Student: The target is the antirestriction protein KlcA from Escherichia coli: MNTQDQPVTASLVAEAQRLDFLPTYFGPRLMMRGEALVYAWLRRLCERYNGAYWHYYTLSDGGFYLAPDLAERLEIEVDGNGFRGELSADAAGIVATLFALGQLAAEIAGTDAADALIDRYHFLRGFAAGHPEAAAIYRAID

The starting antibody Fv, numbered sequentially along each chain, is: VH: QVQLVQSGAEVKKPGASVKVSCKASGYTFTDFAIHWVRQAPGQGLEWMGYIFPYSGETKYNEKFKGKATMTSDTSASTAYMELSSLRSDDTAVYYCARAQHILSGFRYWGQGTTVTVSS VL: DIVMTQSPSTLSASVGDRVTITCKASQSISNYLAWYQQKPGKAPKLLISDASRLKSGVPSRFSGSGSGTEFTLTISSLQPDDFATYFCQQVYKFPFTFGQGTKLEIK

Predicted starting complex, target first:
């Protein structure tokens, strides 16, 4: 018997469904800006990052994130709070996506679209609490 | 490292306006919102809203729409809050503050600016 | 708007006492709760984020707990430096709202 709270799970988006991912989660008007922000945030956070193929992940509660397809751990530096640490590419993608969601929502403050992005932020941050690297993720976004 | 420095105390008469500044340093100013918080004498804290300097977009607490106007100057790394049509009950300490994310607590605070409105 | 209600409004205690301050939200805010300490004439200082995450440099005698609608701040052994007013804040949705504050007086 579990506690009635089911763990949020992440699912890799298959190649056939990739075209629908960004318009579904960012919306068709914001998808290009949203995607660009995710990539720009990882580039800012990780000096050695030099591009990669990116995986898309859906969360069972309605959240989402992007993560680079990289095997090495990434050194993440956050100038806003002084965090410096190594994260897996998966955890780094979560951090970059959280920063991108927060920034995009603030850029379009006061709109219904901003409220939708805030909901996605809530879901992803909740997922991060159960991640094996949760402590580092939360310190990076703190 | 992160530092928010506010302009000095102001004494105003009813009907006037006042513009409080908040100069930021130690981080990339355009990446994070600046929030404004009011504290009337002997009272609690009230969130007034934020400005996001990259876009200039604002989110106001409905209570302060029409009273407060938030702006920023990215070249000076400075946020501003202007209060119009001052009344005696606008007397308060006004803080600027910064969070790390859109939905997080305020880790960094300015020292506060006392605005006194006396008739 | 989400109403944050703190209790008690004023609390008197002696050095060494265990002190508990309660904050209730008018609707679920998950763990999106911050606790602040404010001393006279100074800006608030963030003590705890995410209901229970102690900030760097805050003494370990401070702790936070709760989720949903009920939250507590506990000081396990009160020290003279802990004389202050304490505020909770929800950061779950706009407008952000604070509790009315708890003034902690040390005998």
């Amino acid at each position: 018997m579990n506690t009635q709270d089911q763990p949020v799970t992440a699912s890799l988006v298959a190649e056939a469904q990739r075209l629908d991912f960004l318009p579904t989660y960012f919306g068709p008007r914001l998808m290009m800006r949203g995607e660009a922000l995710v990539y720009a945030w990882l580039r800012r956070l990780c000096e050695r990052y030099n591009g990669a193929y990116w995986h898309y992940y859906t969360l069972s509660d309605g959240g989402f994130y992007l993560a680079p397809d990289l095997a090495e751990r990434l050194e993440i530096e956050v100038d806003g709070n002084g965090f410096r640490g190594e994260l897996s590419a998966d955890a780094a993608g979560i951090v970059a996506t959280l920063f991108a969601l927060g920034q995009l929502a603030a850029e379009i403050a006061g709109t219904d679209a901003a409220d939708a992005l805030i909901d996605r932020y809530h879901f992803l941050r909740g997922f991060a609490a159960g991640h094996p690297e949760a402590a580092a993720i939360y310190r990076a976004i703190d | 490292q992160v530092q928010l420095v506010q302009s000095g105390a102001e004494v105003k008469k009813p009907g006037a306006s006042v513009k409080v500044s908040c100069k930021a340093s130690g981080y990339t100013f355009t990446d994070f919102a600046i929030h404004w918080v009011r504290q009337a004498p002997g009272q609690g804290l009230e969130w007034m809203g934020y400005i996001f300097p990259y876009s200039g977009e604002t989110k106001y607490n409905e209570k302060f729409k029409g009273k407060a106007t938030m702006t920023s100057d990215t070249s000076a790394s400075t946020a501003y809050m202007e209060l119009s049509s001052l009344r005696s009950d606008d007397t308060a300490v006004y803080y600027c503050a910064r969070a790390q994310h859109i939905l997080s607590g305020f880790r960094y605070w300015g020292q506060g600016t006392t605005v006194t409105v006396s008739s | 708007d989400i109403v944050m209600t703190q209790s008690p409004s004023t609390l008197s205690a002696s050095v060494g006492d265990r002190v508990t301050i309660t904050c209730k939200a008018s609707q679920s805010i998950s763990n999106y709760l911050a606790w602040y300490q404010q001393k006279p004439g100074k800006a608030p200082k963030l003590l705890i984020s995410d209901a229970s995450r102690l900030k760097s440099g805050v003494p370990s005698r401070f702790s936070g707990s709760g989720s949903g609608t009920e939250f507590t701040l506990t000081i396990s052994s009160l020290q003279p430096d802990d004389f202050a007013t304490y505020f909770c804040q929800q950061v779950y949705k706009f407008p952000f709202t604070f509790g009315q504050g708890t003034k902690l007086e040390i005998k």

Every structure and every effect on binding here is a computational prediction, not a measurement.

The first mutant combines VH p.Lys59His and p.His101Trp. Lys59 only grazes KlcA, while His101 packs against target Phe99, Tyr121 and Ile141 and hydrogen-bonds to Ile141's backbone. True or false: it is predicted to outperform the starting design.

Tutor: False, it is predicted to fall far short, so both mutations are dropped. His59 rests on target Ala109. Trp101 contacts target Leu98, Tyr121, Arg125 and Ile141, hydrogen-bonding to Tyr121 instead. Its bulk may unsettle the fit, but neither mutation can be blamed alone.

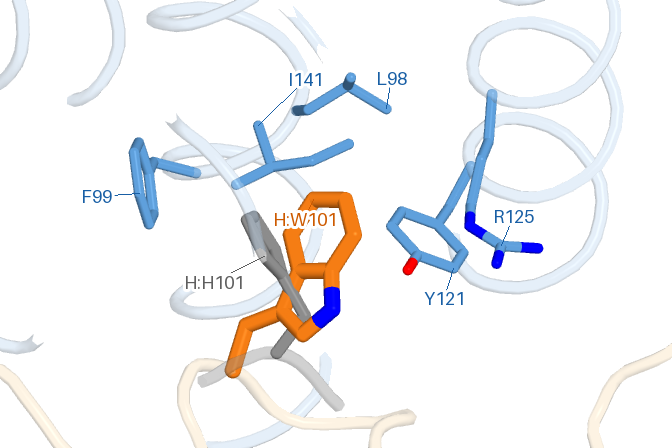
VH p.His101Trp, old side chain gray and new orange, with target Leu98, Phe99, Tyr121, Arg125 and Ile141 in blue. In every panel, a dashed line is a polar contact in that particular model; the description keeps to bonds found in a majority of the models.

Student: VH Thr28, in CDR-H1, has no steady target contact. Predict the effect of p.Thr28His on complex formation.

Tutor: It is predicted to be about unchanged, so Thr28 stays. His28 reaches target Arg44, but VH His101 loses packing against target Phe99 and Tyr121, perhaps offsetting the gain.

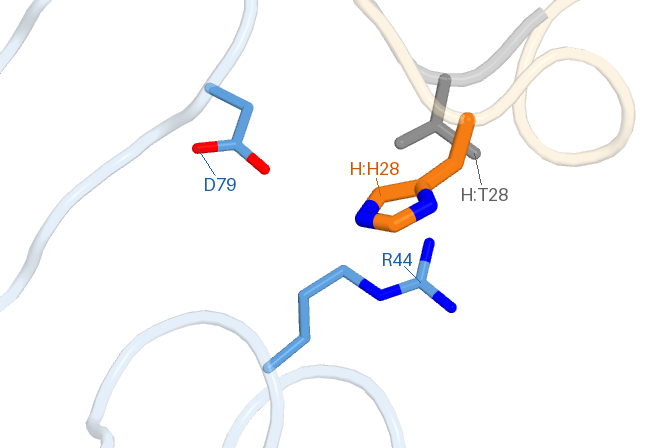
VH p.Thr28His with target Arg44 and Asp79.

Student: VH Thr58, in CDR-H2, just brushes target Ala109. Is p.Thr58Ala better, worse or the same as the running best for binding?

Tutor: About the same in the prediction, and it is not kept. Alanine also just brushes Ala109, suggesting this side chain contributes little.

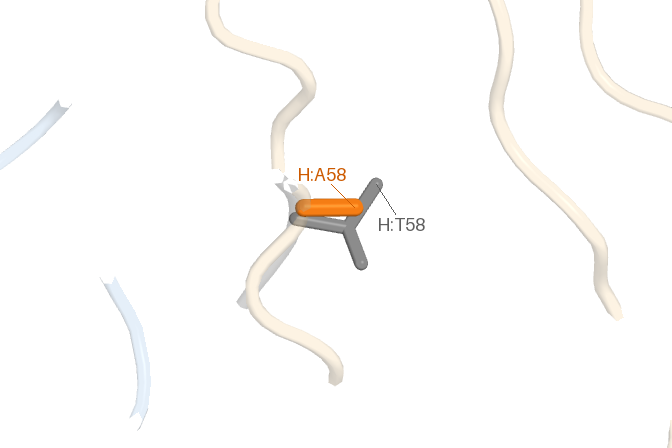
VH p.Thr58Ala, with no target residue close enough to draw.

Student: VH Asp31, in CDR-H1, forms a salt bridge with target Arg44. Does p.Asp31Thr compromise recognition?

Tutor: Yes, predicted recognition suffers badly, so Asp31 stays. Thr31 lies against target Trp41, the pose shifts, and VH Phe52 loses its packing on target Ala106 and Glu107. Neutral threonine cannot replace the salt bridge, which probably helps orient the antibody.

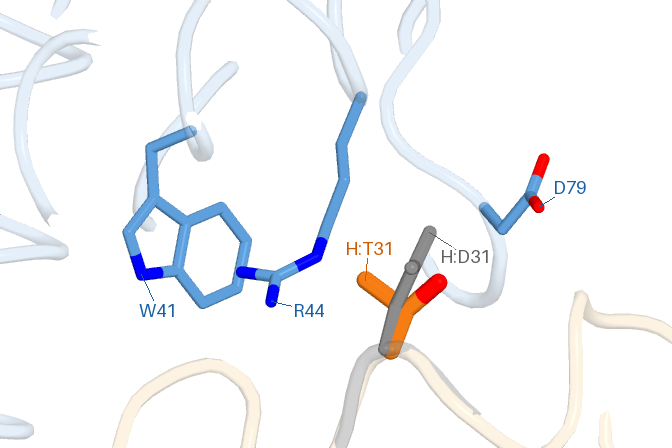
VH p.Asp31Thr, the old binder laid onto the new pose, with target Trp41, Arg44 and Asp79.

Student: VH Glu57, in CDR-H2, lies against target Glu107 and Ala109. True or false: p.Glu57Arg would outperform the running best in binding.

Tutor: True, it is predicted to, and it becomes the running best. Arg57 packs against target Ile108 and Ala109 and hydrogen-bonds to Ala109's backbone. That bond probably helps, as may removing a negative charge beside Glu107.

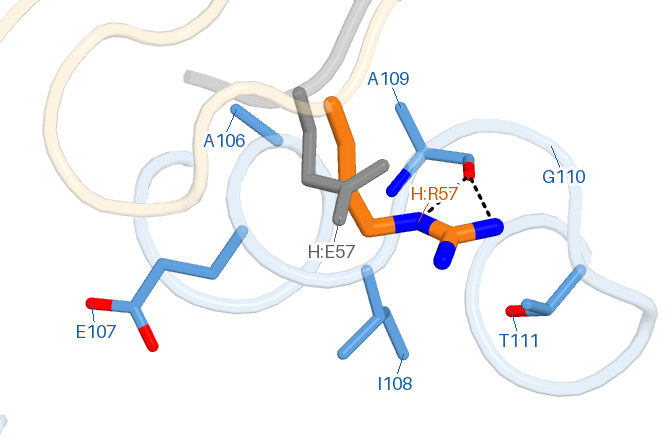
VH p.Glu57Arg with target residues Ala106 through Thr111.

Student: VL Arg53, in CDR-L2, touches target Tyr138 and Asp142. Predict the effect of p.Arg53Leu on complex formation.

Tutor: Complex formation is predicted to be favoured, and the mutation is carried forward. Leu53 sits against target Arg139 and Asp142, and VH Arg107 gains a salt bridge to Asp142. Leucine may avoid repulsion from Arg139 while freeing Asp142 for that partner.

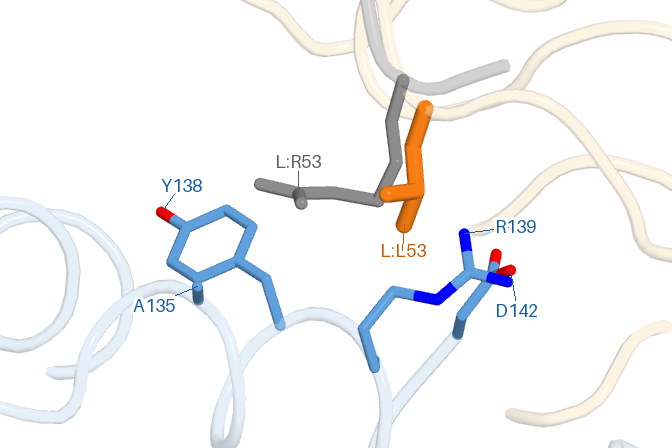
VL p.Arg53Leu with target Ala135, Tyr138, Arg139 and Asp142.

Student: VH Phe52, in CDR-H2, covers target Gln103, Ala106 and Glu107. Is p.Phe52Gly better, worse or the same?

Tutor: Predicted binding is worse, so the running best stands. Gly52 scarcely reaches Ala106, and VH Arg57 loses its hydrogen bond to target Ala109. Having no side chain at all may leave the loop too flexible.

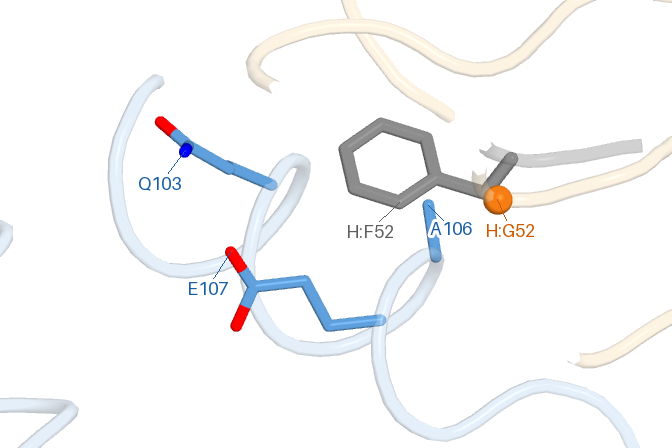
VH p.Phe52Gly with target Gln103, Ala106 and Glu107.

Student: In the running best, VH His101 of CDR-H3 contacts target Phe99, Tyr121 and Ile141, hydrogen-bonding to the latter two. Does p.His101Asn compromise recognition?

Tutor: No, predicted recognition improves, making this the running best. Asn101 keeps the Phe99 contact and hydrogen-bonds to the backbone of target Leu98. A compact polar group seems to suit this site, consistent with the poor showing of the tryptophan-containing mutant.

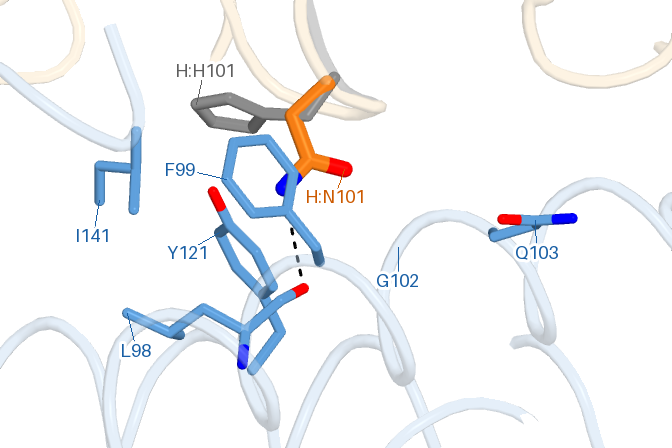
VH p.His101Asn with target Leu98, Phe99, Gly102, Gln103, Tyr121 and Ile141.

Student: The next mutant pairs VH p.Asp31Glu with VH p.Phe52Ser. Asp31 bridges to target Arg44, and Phe52 still covers target Gln103, Ala106 and Glu107. True or false: it would outperform the running best.

Tutor: True, though the predicted gain is slight; both are kept. Glu31 preserves the salt bridge and reaches Gln103, while Ser52 only skims Ala106 and Glu107. VH Phe32 also gains contact with target Trp41. The longer acid may compensate for the lost ring, but the two effects cannot be separated.

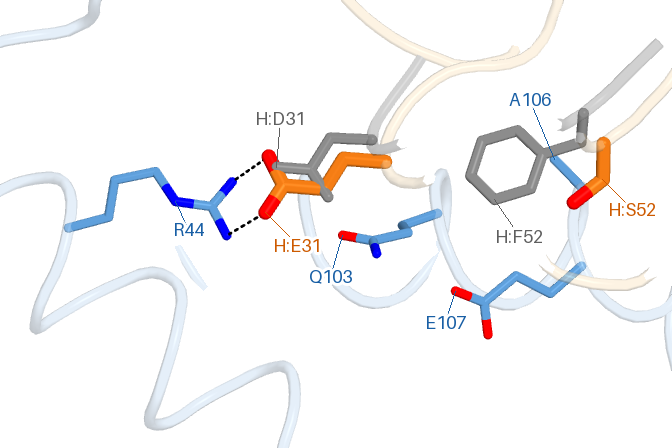
VH p.Phe52Ser and p.Asp31Glu with target Arg44, Gln103, Ala106 and Glu107.

Student: VL Tyr92, in CDR-L3, packs against target His122 and hydrogen-bonds to it through its own backbone. Predict the effect of p.Tyr92Leu.

Tutor: Complex formation is predicted to be essentially unaffected, and Tyr92 stays. Leucine makes both contacts, so the aromatic ring appears dispensable.

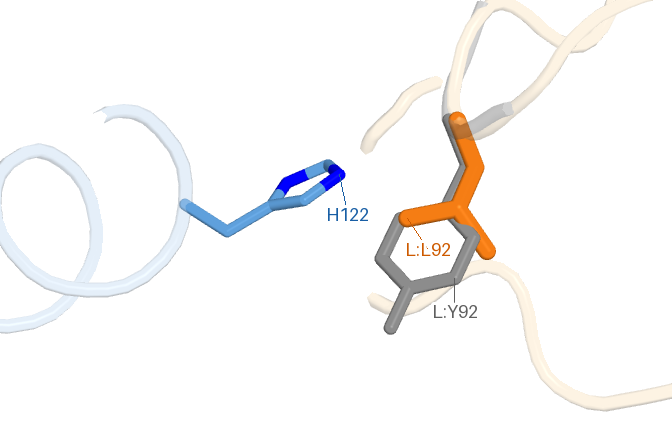
VL p.Tyr92Leu with target His122.

Student: VH Ser52 only skims target Ala106 and Glu107. Is p.Ser52Ala better, worse or the same?

Tutor: Predicted binding is about the same, so serine remains. Ala52 packs against Ala106, and the tie suggests that serine's hydroxyl is not essential.

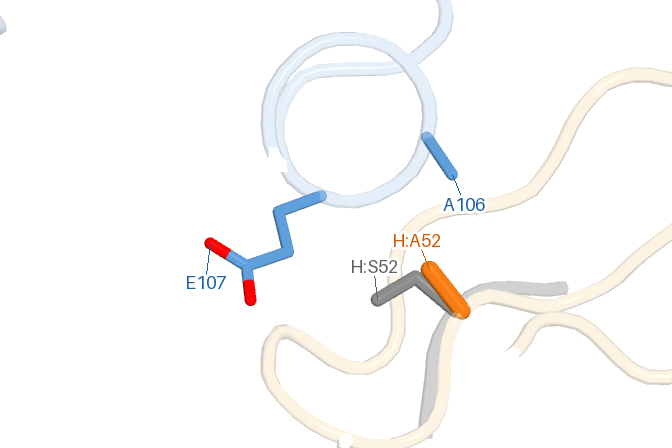
VH p.Ser52Ala with target Ala106 and Glu107.

Student: VH Thr58 now brushes target Ala109 and Gly110. Does p.Thr58Ala compromise recognition in this background?

Tutor: No, predicted recognition is again about unchanged, and Thr58 stays. Ala58 hardly touches Ala109. VH Glu31 loses its salt bridge to target Arg44, while VL Lys55 gains one to target Asp142. These may balance, so the Arg44 bridge alone may not explain the large penalty for Thr31.

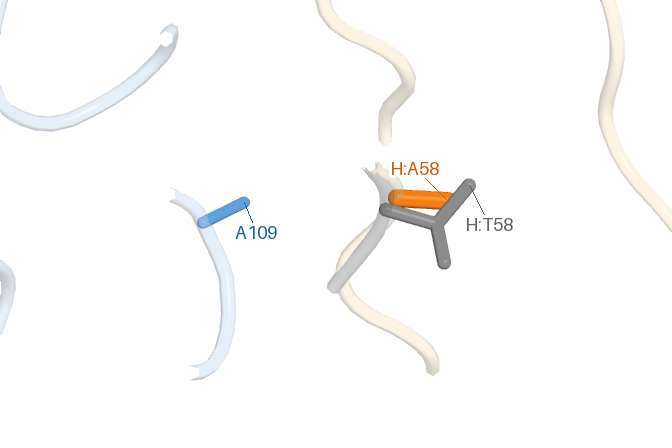
VH p.Thr58Ala with target Ala109.

Student: VH Tyr50, in CDR-H2, lies across target Ala106 and Ala109. True or false: p.Tyr50Val would outperform the running best.

Tutor: False, it is predicted to underperform and is dropped. Val50 only grazes Ala109, and VH Asn101 loses its contacts with target Leu98 and Phe99. Valine is probably too short to cover the two alanines.

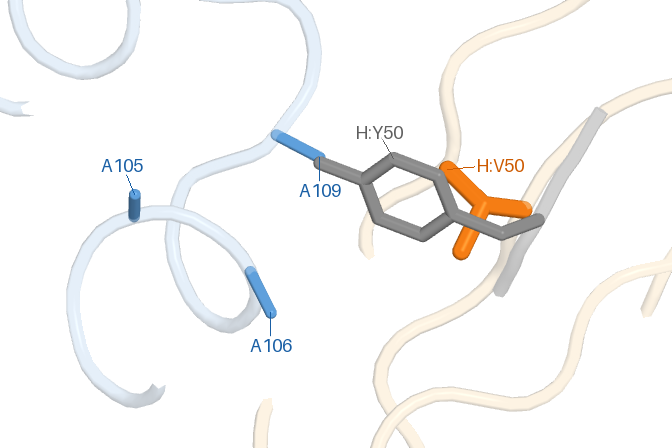
VH p.Tyr50Val with target Ala105, Ala106 and Ala109.

Student: VH Arg107, in CDR-H3, touches target Asn81 and holds target Asp142 through a salt bridge and a hydrogen bond to its backbone. Predict the effect of p.Arg107His.

Tutor: Predicted complex formation is about unchanged, so Arg107 stays. His107 packs against Asp142 and keeps the hydrogen bond, while VL Lys55 takes over the salt bridge, which may compensate.

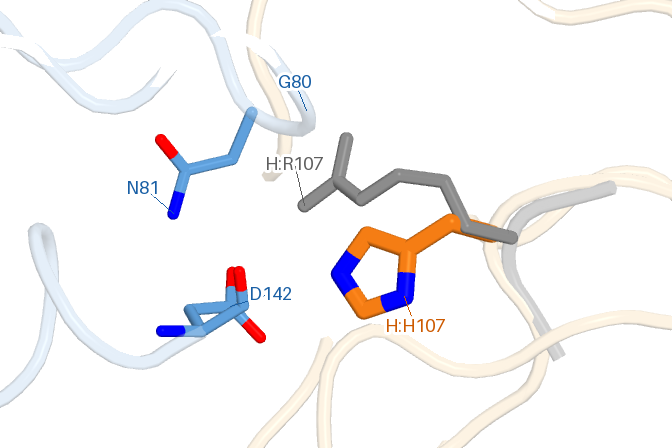
VH p.Arg107His with target Gly80, Asn81 and Asp142.

Student: Which design is best overall?

Tutor: The one carrying VH p.Asp31Glu, p.Phe52Ser, p.Glu57Arg and p.His101Asn, plus VL p.Arg53Leu. It is predicted to bind far better than the start, with a confidently modelled interface: VH: QVQLVQSGAEVKKPGASVKVSCKASGYTFTEFAIHWVRQAPGQGLEWMGYISPYSGRTKYNEKFKGKATMTSDTSASTAYMELSSLRSDDTAVYYCARAQNILSGFRYWGQGTTVTVSS VL: DIVMTQSPSTLSASVGDRVTITCKASQSISNYLAWYQQKPGKAPKLLISDASLLKSGVPSRFSGSGSGTEFTLTISSLQPDDFATYFCQQVYKFPFTFGQGTKLEIK

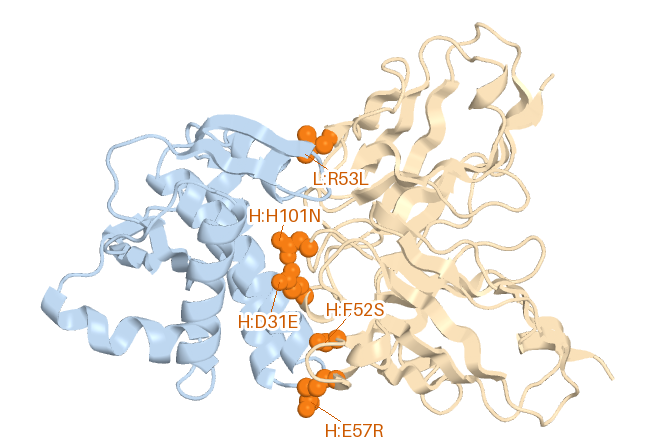
The final complex, target pale blue and binder pale orange, with side chains that differ from the start as orange spheres.

Student: What does KlcA want from a binder?

Tutor: The predictions favour a compact polar residue at VH 101, bonding to target Leu98's backbone, beside hydrophobic VH Ile102 and Leu103 against the target's helices. Along target Ala106 to Ala109, they favour a broad ring at VH 50 and arginine over glutamate at VH 57. They also favour an acid at VH 31 facing target Arg44, and leucine over arginine at VL 53 beside target Arg139. The best model pairs target Asp142 with VH Arg107, though VL Lys55 can apparently stand in. It also pairs target Arg125 with VL Asp50 and target His122 with VL Tyr32, positions no mutant tests.

The substitutions tried at VH 28, 58 and 107 and VL 92 make little predicted difference, and VH 52 tolerates serine or alanine alongside Glu31. In VH, the predictions disfavour threonine at 31, valine at 50, glycine at 52 and, judging only from a double mutant, tryptophan at 101.